Scientist: The surface this nanobody covers, on a PAAR domain-containing protein from Massilia glaciei, includes an exposed strand edge and nearby loops.

The target is: MFEEETRRFLAESEAASAYRPVKKLHAAVTIGSRTRRGGEVVTASTGIEVLVGERRLRVACVGDLVRYPDGSESTITTGAGVAVCYRGRPIAVVGSDLANGDVITESLQASYQITRHGSEPVIAGVL

The starting nanobody is: DVQLQASGGGSVQAGGSLRLSCVASQNLDTSYSRGWYRQVPGSQRERVALIRKGILMYAGSVEGRFTISRDNAKNSIYLQMNNLKPEDSAVYYCRAFRYNDYWGQGTQVTVSS

The predicted pose of the binder on its target:
């Protein structure tokens, strides 16, 4: 368990090797990220942060809330899958679905990217 | 070869703060993961906080209370520990890893109720 989490952390934060195939990249979603219908991620229940300049932006996961200008809310329902979880909840990414049918379209950070290589995610390093 | 020297441990009352430091004897490039682990006697070491480049990760039990930081000019990482609880009592080890795996000697933290 300890070694698996460390290995996963390394894989998630490591740039792809020089000879890997073309990969799909999905930026990890932080508090403040935007949705297609104009919502904003307002909770982030992971212990993962990304530095953007001097700001520390916390990464969101499945179950976190999106709030709309009219005061309504929805929840994030999909994420990076079982391979990229925080305490059993998948990390939210650009493309994550919400319970109301909305989708997350933007993140406030670009350094923490989640990639797919076959059935196993590989995280790109700083862009 | 790289040596890591951890310091800053001690005894505090519950609710108190401590700041741990870990200096590396040589410059490690930013691709190394650096972090803090802790161990209570009879248990396995557990991850407390990691930093690699601009990505930080905290154990759920310390999030919001502990902050890891890095000063590359000093080859050092730090762990600011606030609102300490008796269950935070442990030996704290720093680690640097990527191609090689380096561990510090440890520094004792004791939190009294």

How do they meet?

Colleague: Numbering each chain sequentially, the binder's CDR2 residues Gly54, Leu56 and Tyr58 pair backbone to backbone with target Leu51, Glu49 and Gly47. Binder Arg52 and Arg98 also form salt bridges with target Glu14. All the structures and binding effects here come from computation rather than measurement.

Scientist: Call the best design so far the template. Does the mutation Leu56→Ile undermine what it does well?

Colleague: No, it is predicted to build on it, and this variant becomes the template. Both residues hydrogen-bond to the backbone of target Glu49 and lie against Glu49 and Leu51. The contacts don't explain the gain, though isoleucine's preference for strands may contribute.

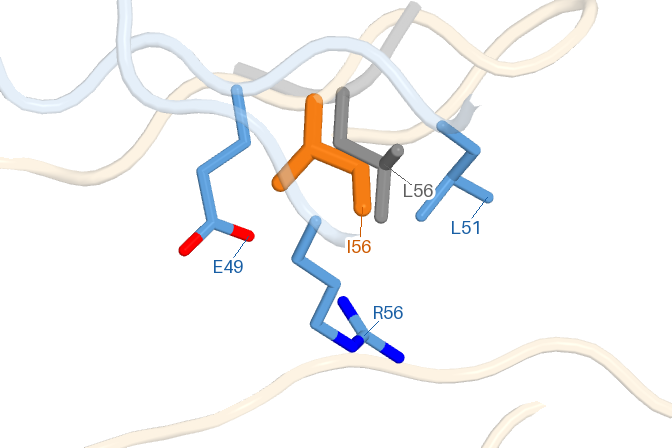
Leu56→Ile, with the old side chain gray, the new one orange, and target Glu49, Leu51 and Arg56 blue. These views use one predicted model apiece and draw its polar contacts as dashes; the discussion ignores those that don't recur across predictions.

Scientist: Is binding preserved, improved or reduced following Tyr58→Phe?

Colleague: Sharply reduced in the prediction. Tyr58 rests against target Gly47 and Glu49, and its backbone hydrogen-bonds to Gly47 and Tyr86. Phenylalanine lacks only the hydroxyl, yet the binder can no longer be placed reliably, which those contacts don't explain.

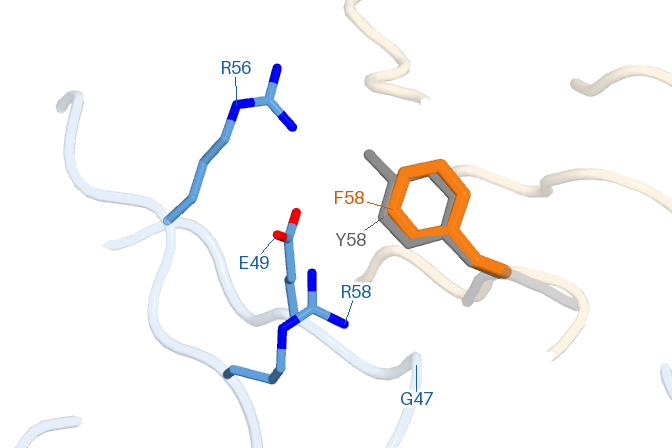
Tyr58→Phe with target Gly47, Glu49, Arg56 and Arg58.

Scientist: Does Asp101→Ser raise, lower or preserve binding?

Colleague: It preserves predicted binding, and the template keeps aspartate. This CDR3 position has no lasting contact with the target, with or without its charge.

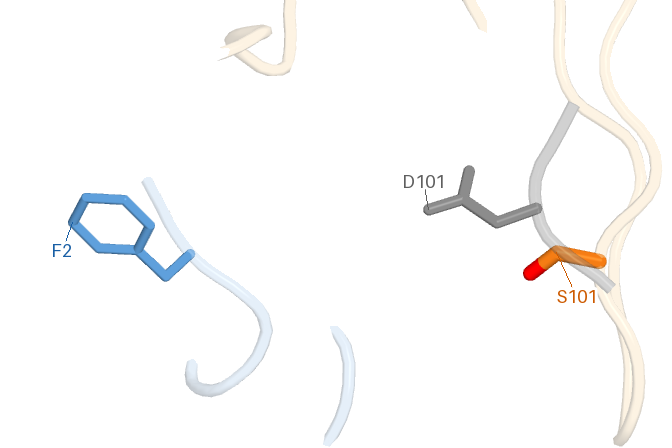
Asp101→Ser with target Phe2.

Scientist: Does Arg52→Lys/Met57→Tyr undermine the template or build on it?

Colleague: It builds on it in the prediction, and both CDR2 mutations carry forward. Arg52 touches target Phe9, whereas lysine finds no steady partner. Met57 lies against target Ile48 and Tyr86, while tyrosine keeps only Tyr86, and binder Glu63 loses contacts with target Gly47 and Tyr86. Pairing two aromatic rings may compensate, but neither mutation can be credited alone.

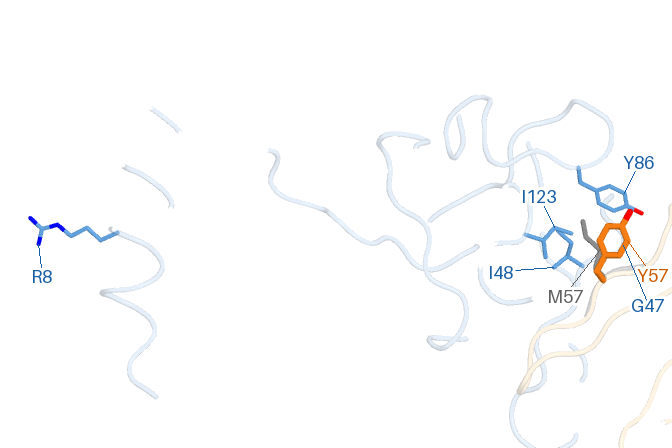
Met57→Tyr with target Gly47, Ile48 and Tyr86.

Scientist: How does binding fare following Tyr58→His/Ala59→Met?

Colleague: It is predicted to fall steeply, with no dependable binding arrangement. Histidine changes the ring lying on target Gly47 and Glu49, and methionine adds bulk where alanine just grazes target Tyr86. Either could be responsible.

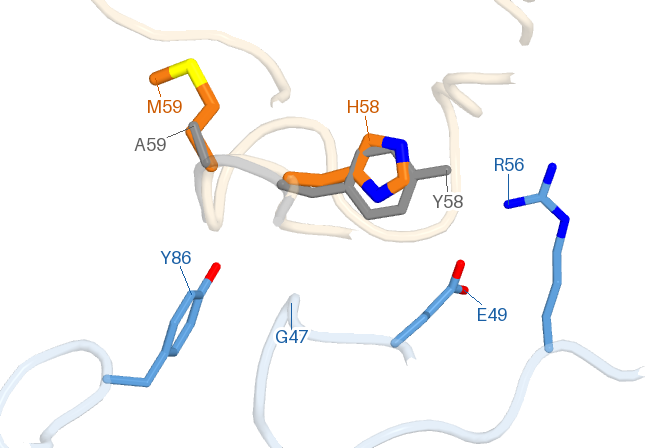
Tyr58→His/Ala59→Met with target Gly47, Glu49 and Tyr86.

Scientist: Does Ile56→Thr/Tyr57→Ile raise, lower or preserve binding?

Colleague: It greatly lowers modelled binding and leaves the binder's position uncertain. Both new residues suit strands, so that preference seems insufficient. Threonine offers target Leu51 less nonpolar surface, and isoleucine removes the ring beside target Tyr86, but their effects can't be separated.

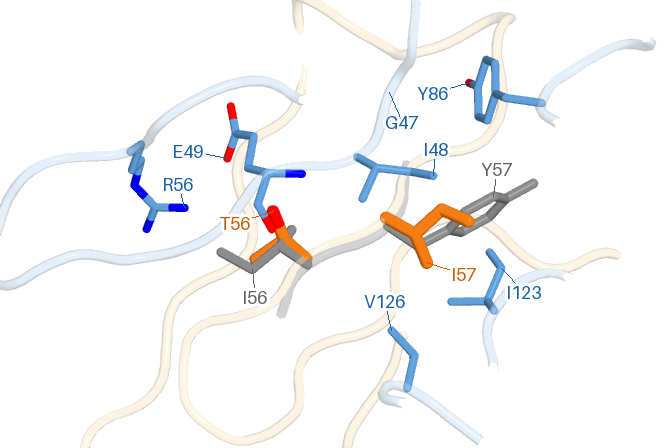
Ile56→Thr/Tyr57→Ile with target Ile48, Glu49 and Tyr86.

Scientist: Does Leu50→Ile/Tyr58→Trp undermine the template?

Colleague: Yes, severely, and no convincing complex is predicted. Leu50 in CDR2 has no steady target contact in the template, so suspicion falls on fitting a larger ring against target Gly47 and Glu49, though this variant doesn't isolate it.

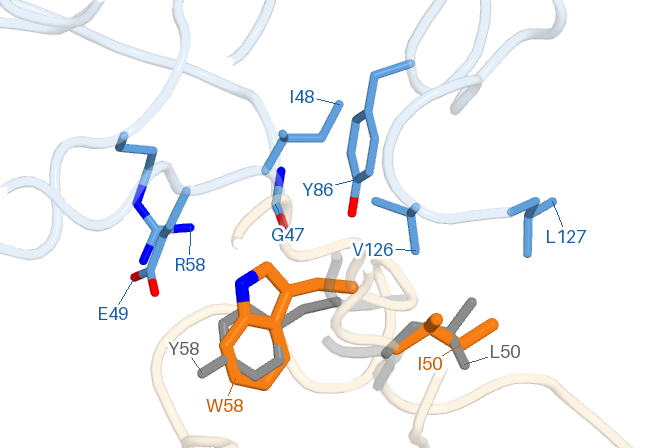
Leu50→Ile/Tyr58→Trp with target Gly47, Glu49, Val126 and Leu127.

Scientist: On the present template, is binding preserved, improved or reduced following Tyr58→Phe?

Colleague: Again greatly reduced in the prediction. Lys52 and Tyr57 in the binder don't rescue it, and tyrosine's fit against target Gly47 and Glu49 gives way to an uncertain placement.

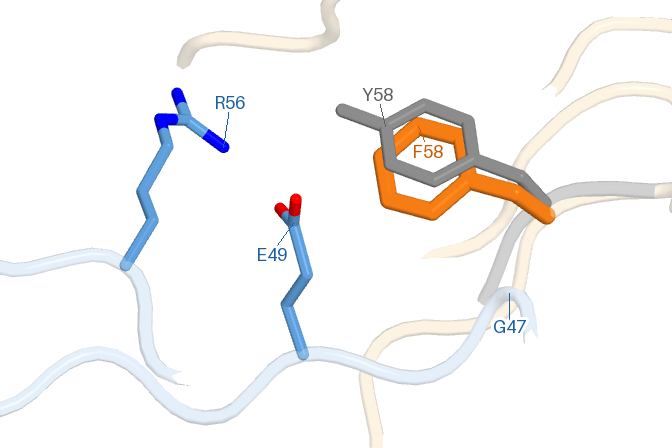
Tyr58→Phe with target Gly47, Glu49 and Arg56.

Scientist: What does Tyr58→Asp do to binding?

Colleague: It lowers computed binding drastically, leaving no trustworthy pose. Aspartate removes the ring and would put a negative charge near target Glu49, so lost packing and repulsion are both plausible.

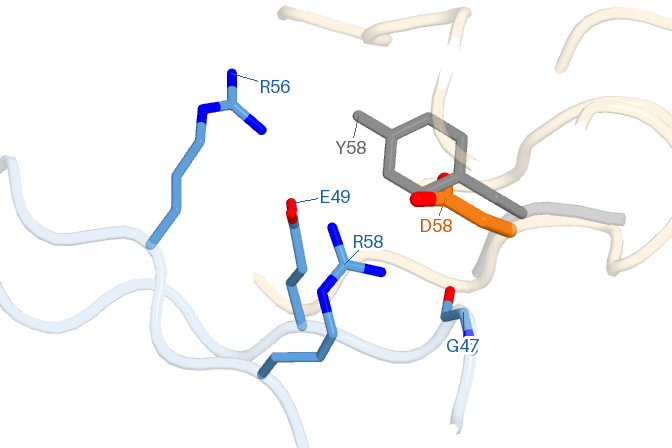
Tyr58→Asp with target Gly47, Glu49 and Arg58.

Scientist: Does Gly54→Leu/Tyr58→Phe undermine the template or build on it?

Colleague: It is predicted to undermine it badly. The template pairs these positions with target Leu51 and Gly47, while the variant has no clear placement. Phenylalanine is already that damaging alone, so we learn only that leucine doesn't rescue it.

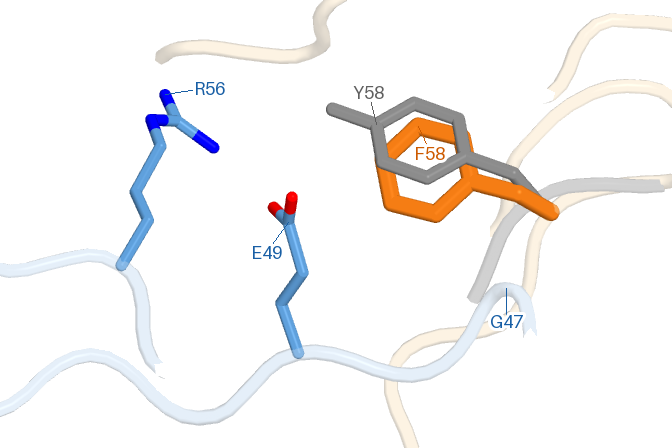
Tyr58→Phe with target Gly47, Glu49 and Arg56.

Scientist: Is binding preserved, improved or reduced following Gly54→Asp/Tyr58→Pro?

Colleague: Preserved in the prediction, so the template stays. Proline, lacking an amide hydrogen, still touches target Gly47 but loses the backbone bond to it. Binder positions 58 and 60 also lose their bonds to target Tyr86. However, Asp54 keeps the backbone pairing with target Leu51, packs against it and hydrogen-bonds to target Ser111. Binder Tyr57 and Glu63 gain contacts with target Ile48 and Gly47, respectively. These gains may offset the losses.

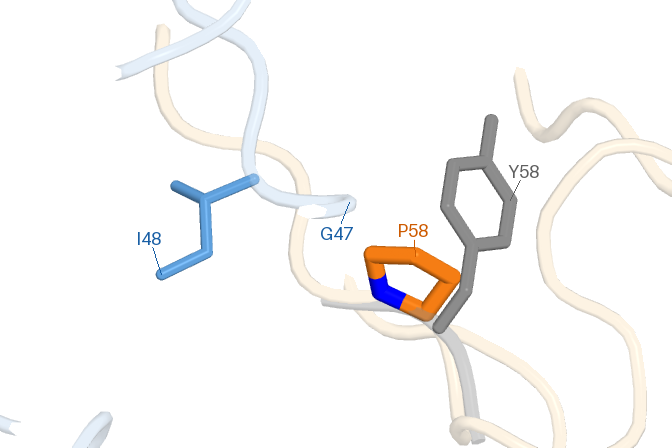
Tyr58→Pro with target Gly47 and Ile48.

Scientist: Does Tyr58→Met raise, lower or preserve binding?

Colleague: It lowers predicted binding steeply, and no reliable complex emerges. On this template, a flexible nonpolar chain apparently can't replace tyrosine against target Gly47 and Glu49.

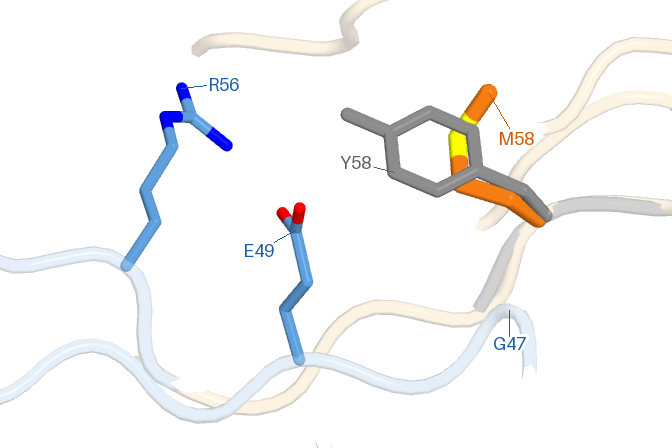
Tyr58→Met with target Gly47, Glu49 and Arg56.

Scientist: Does Phe97→Leu undermine the template?

Colleague: No, it keeps pace in the prediction, but isn't carried forward. Neither CDR3 side chain steadily engages the target. The binder shifts, bringing its Ser33 and Leu50 against target Leu127 without evident benefit.

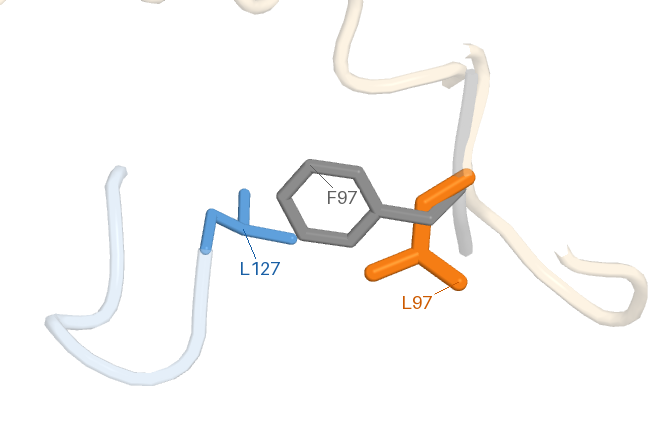
Phe97→Leu with target Leu127.

Scientist: How does binding fare following Gly54→Gln?

Colleague: It is predicted to improve greatly, and this becomes the template. The backbone bond to target Leu51 remains as the binder shifts, and glutamine adds packing against target Leu51 and Ser111. Its methylene groups and polar tip probably suit that mixed surface, which glycine has no side chain to cover.

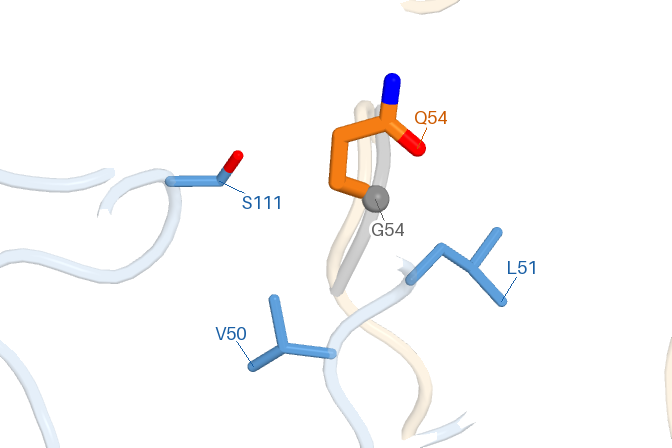
Gly54→Gln with target Val50, Leu51 and Ser111.

Scientist: Does Ile56→His raise, lower or preserve binding?

Colleague: It lowers modelled binding sharply, with no credible pose. Isoleucine lies across target Glu49 and Leu51 in the middle of the paired strand, where a polar ring probably fits less well than an aliphatic chain.

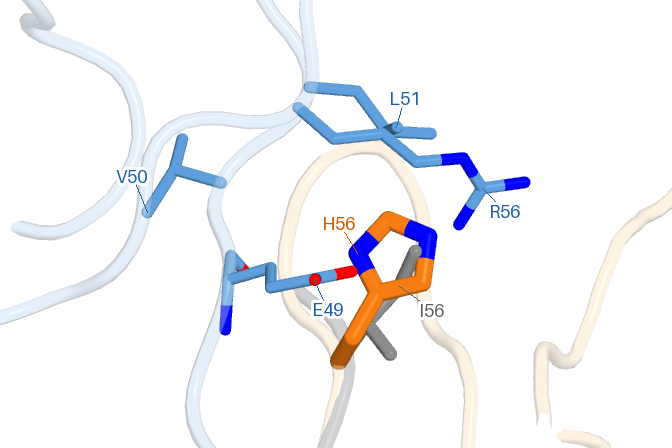
Ile56→His with target Glu49, Val50 and Leu51.

Scientist: Does Tyr58→Gln/Phe97→Leu undermine the template?

Colleague: Yes, predicted binding weakens, though the binder stays docked. Gln58 keeps the backbone bonds to target Gly47 and Tyr86, but trades packing against Glu49 for a hydrogen bond. Leu97 only brushes target Val126. Since Phe97→Leu is neutral on the previous template, position 58 is the likelier cause.

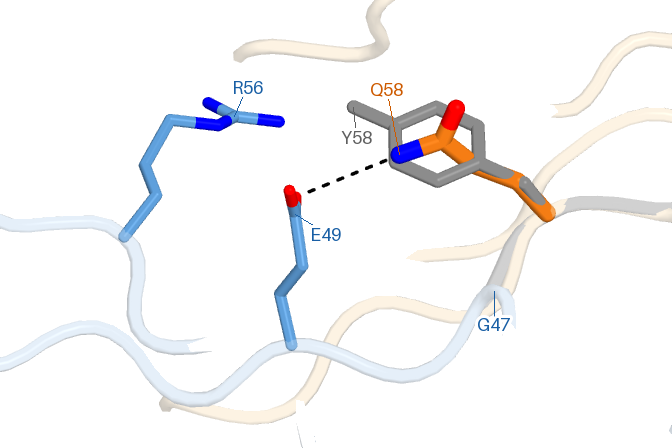
Tyr58→Gln with target Gly47, Glu49 and Arg56.

Scientist: Is binding preserved, improved or reduced following Tyr58→Thr?

Colleague: Preserved in the prediction, and the template keeps tyrosine. The binder shifts and loses the ring's packing, but threonine retains the backbone bonds to target Gly47 and Tyr86. Its strand preference may help, or Gln54 may make the binder more tolerant here.

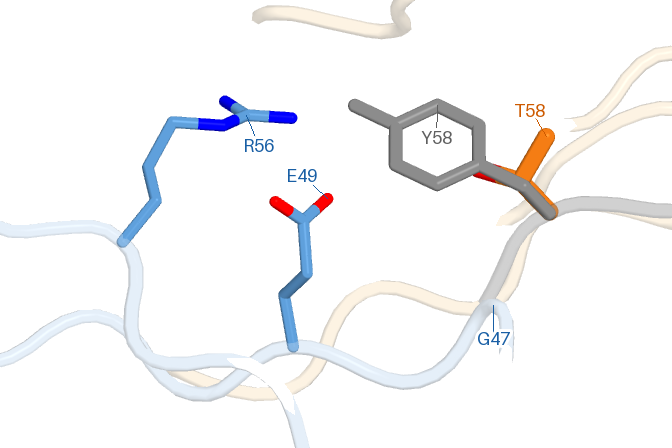
Tyr58→Thr with target Gly47, Glu49 and Arg56.

Scientist: What does Lys52→Arg do to binding?

Colleague: It preserves computed binding, and lysine stays. Lysine has no steady partner, and arginine merely skims target Ala124. This suggests that Tyr57 drives the earlier paired gain, although the template now differs.

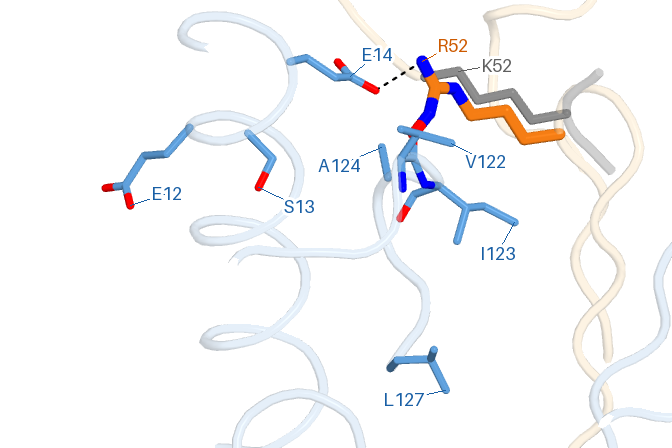
Lys52→Arg with target Glu14, Ile123 and Ala124.

Scientist: Which design comes out best overall?

Colleague: The one carrying Arg52→Lys/Gly54→Gln/Leu56→Ile/Met57→Tyr. It is predicted to bind far better than the start, with moderate confidence in its interface.

Its sequence is: DVQLQASGGGSVQAGGSLRLSCVASQNLDTSYSRGWYRQVPGSQRERVALIKKQIIYYAGSVEGRFTISRDNAKNSIYLQMNNLKPEDSAVYYCRAFRYNDYWGQGTQVTVSS

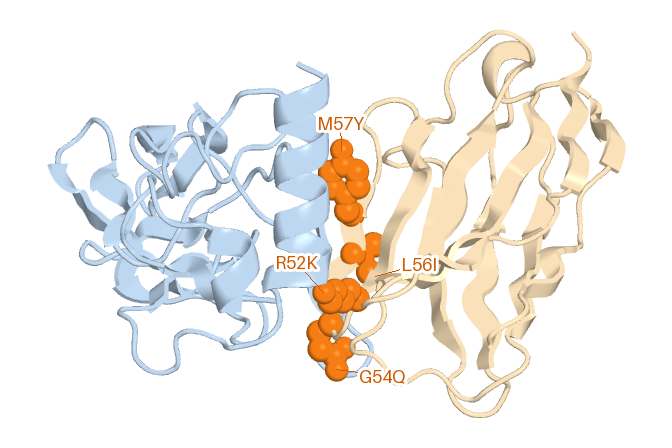
The final complex, with the target pale blue, the binder pale orange and side chains that differ from the start as orange spheres.

Scientist: What does this target want from a binder?

Colleague: The predictions favor a CDR2 strand whose positions 54, 56 and 58 pair with the backbone of target Leu51, Glu49 and Gly47. They favor glutamine at 54 to reach target Leu51 and Ser111, isoleucine at 56, and probably tyrosine at 57 against target Tyr86. Binder Ile55 rests on target Tyr112, while framework residues Gly60, Glu63 and Ile68 engage target Tyr86, Arg58 and Arg56, respectively. The swaps tried alone at binder positions 52, 97 and 101 matter little.

The predictions argue against polar residues at 56 and against most replacements tried for Tyr58, even other aromatics. Threonine and proline keep pace there, but each appears only alongside a polar side chain at 54, so tyrosine remains the best-supported choice.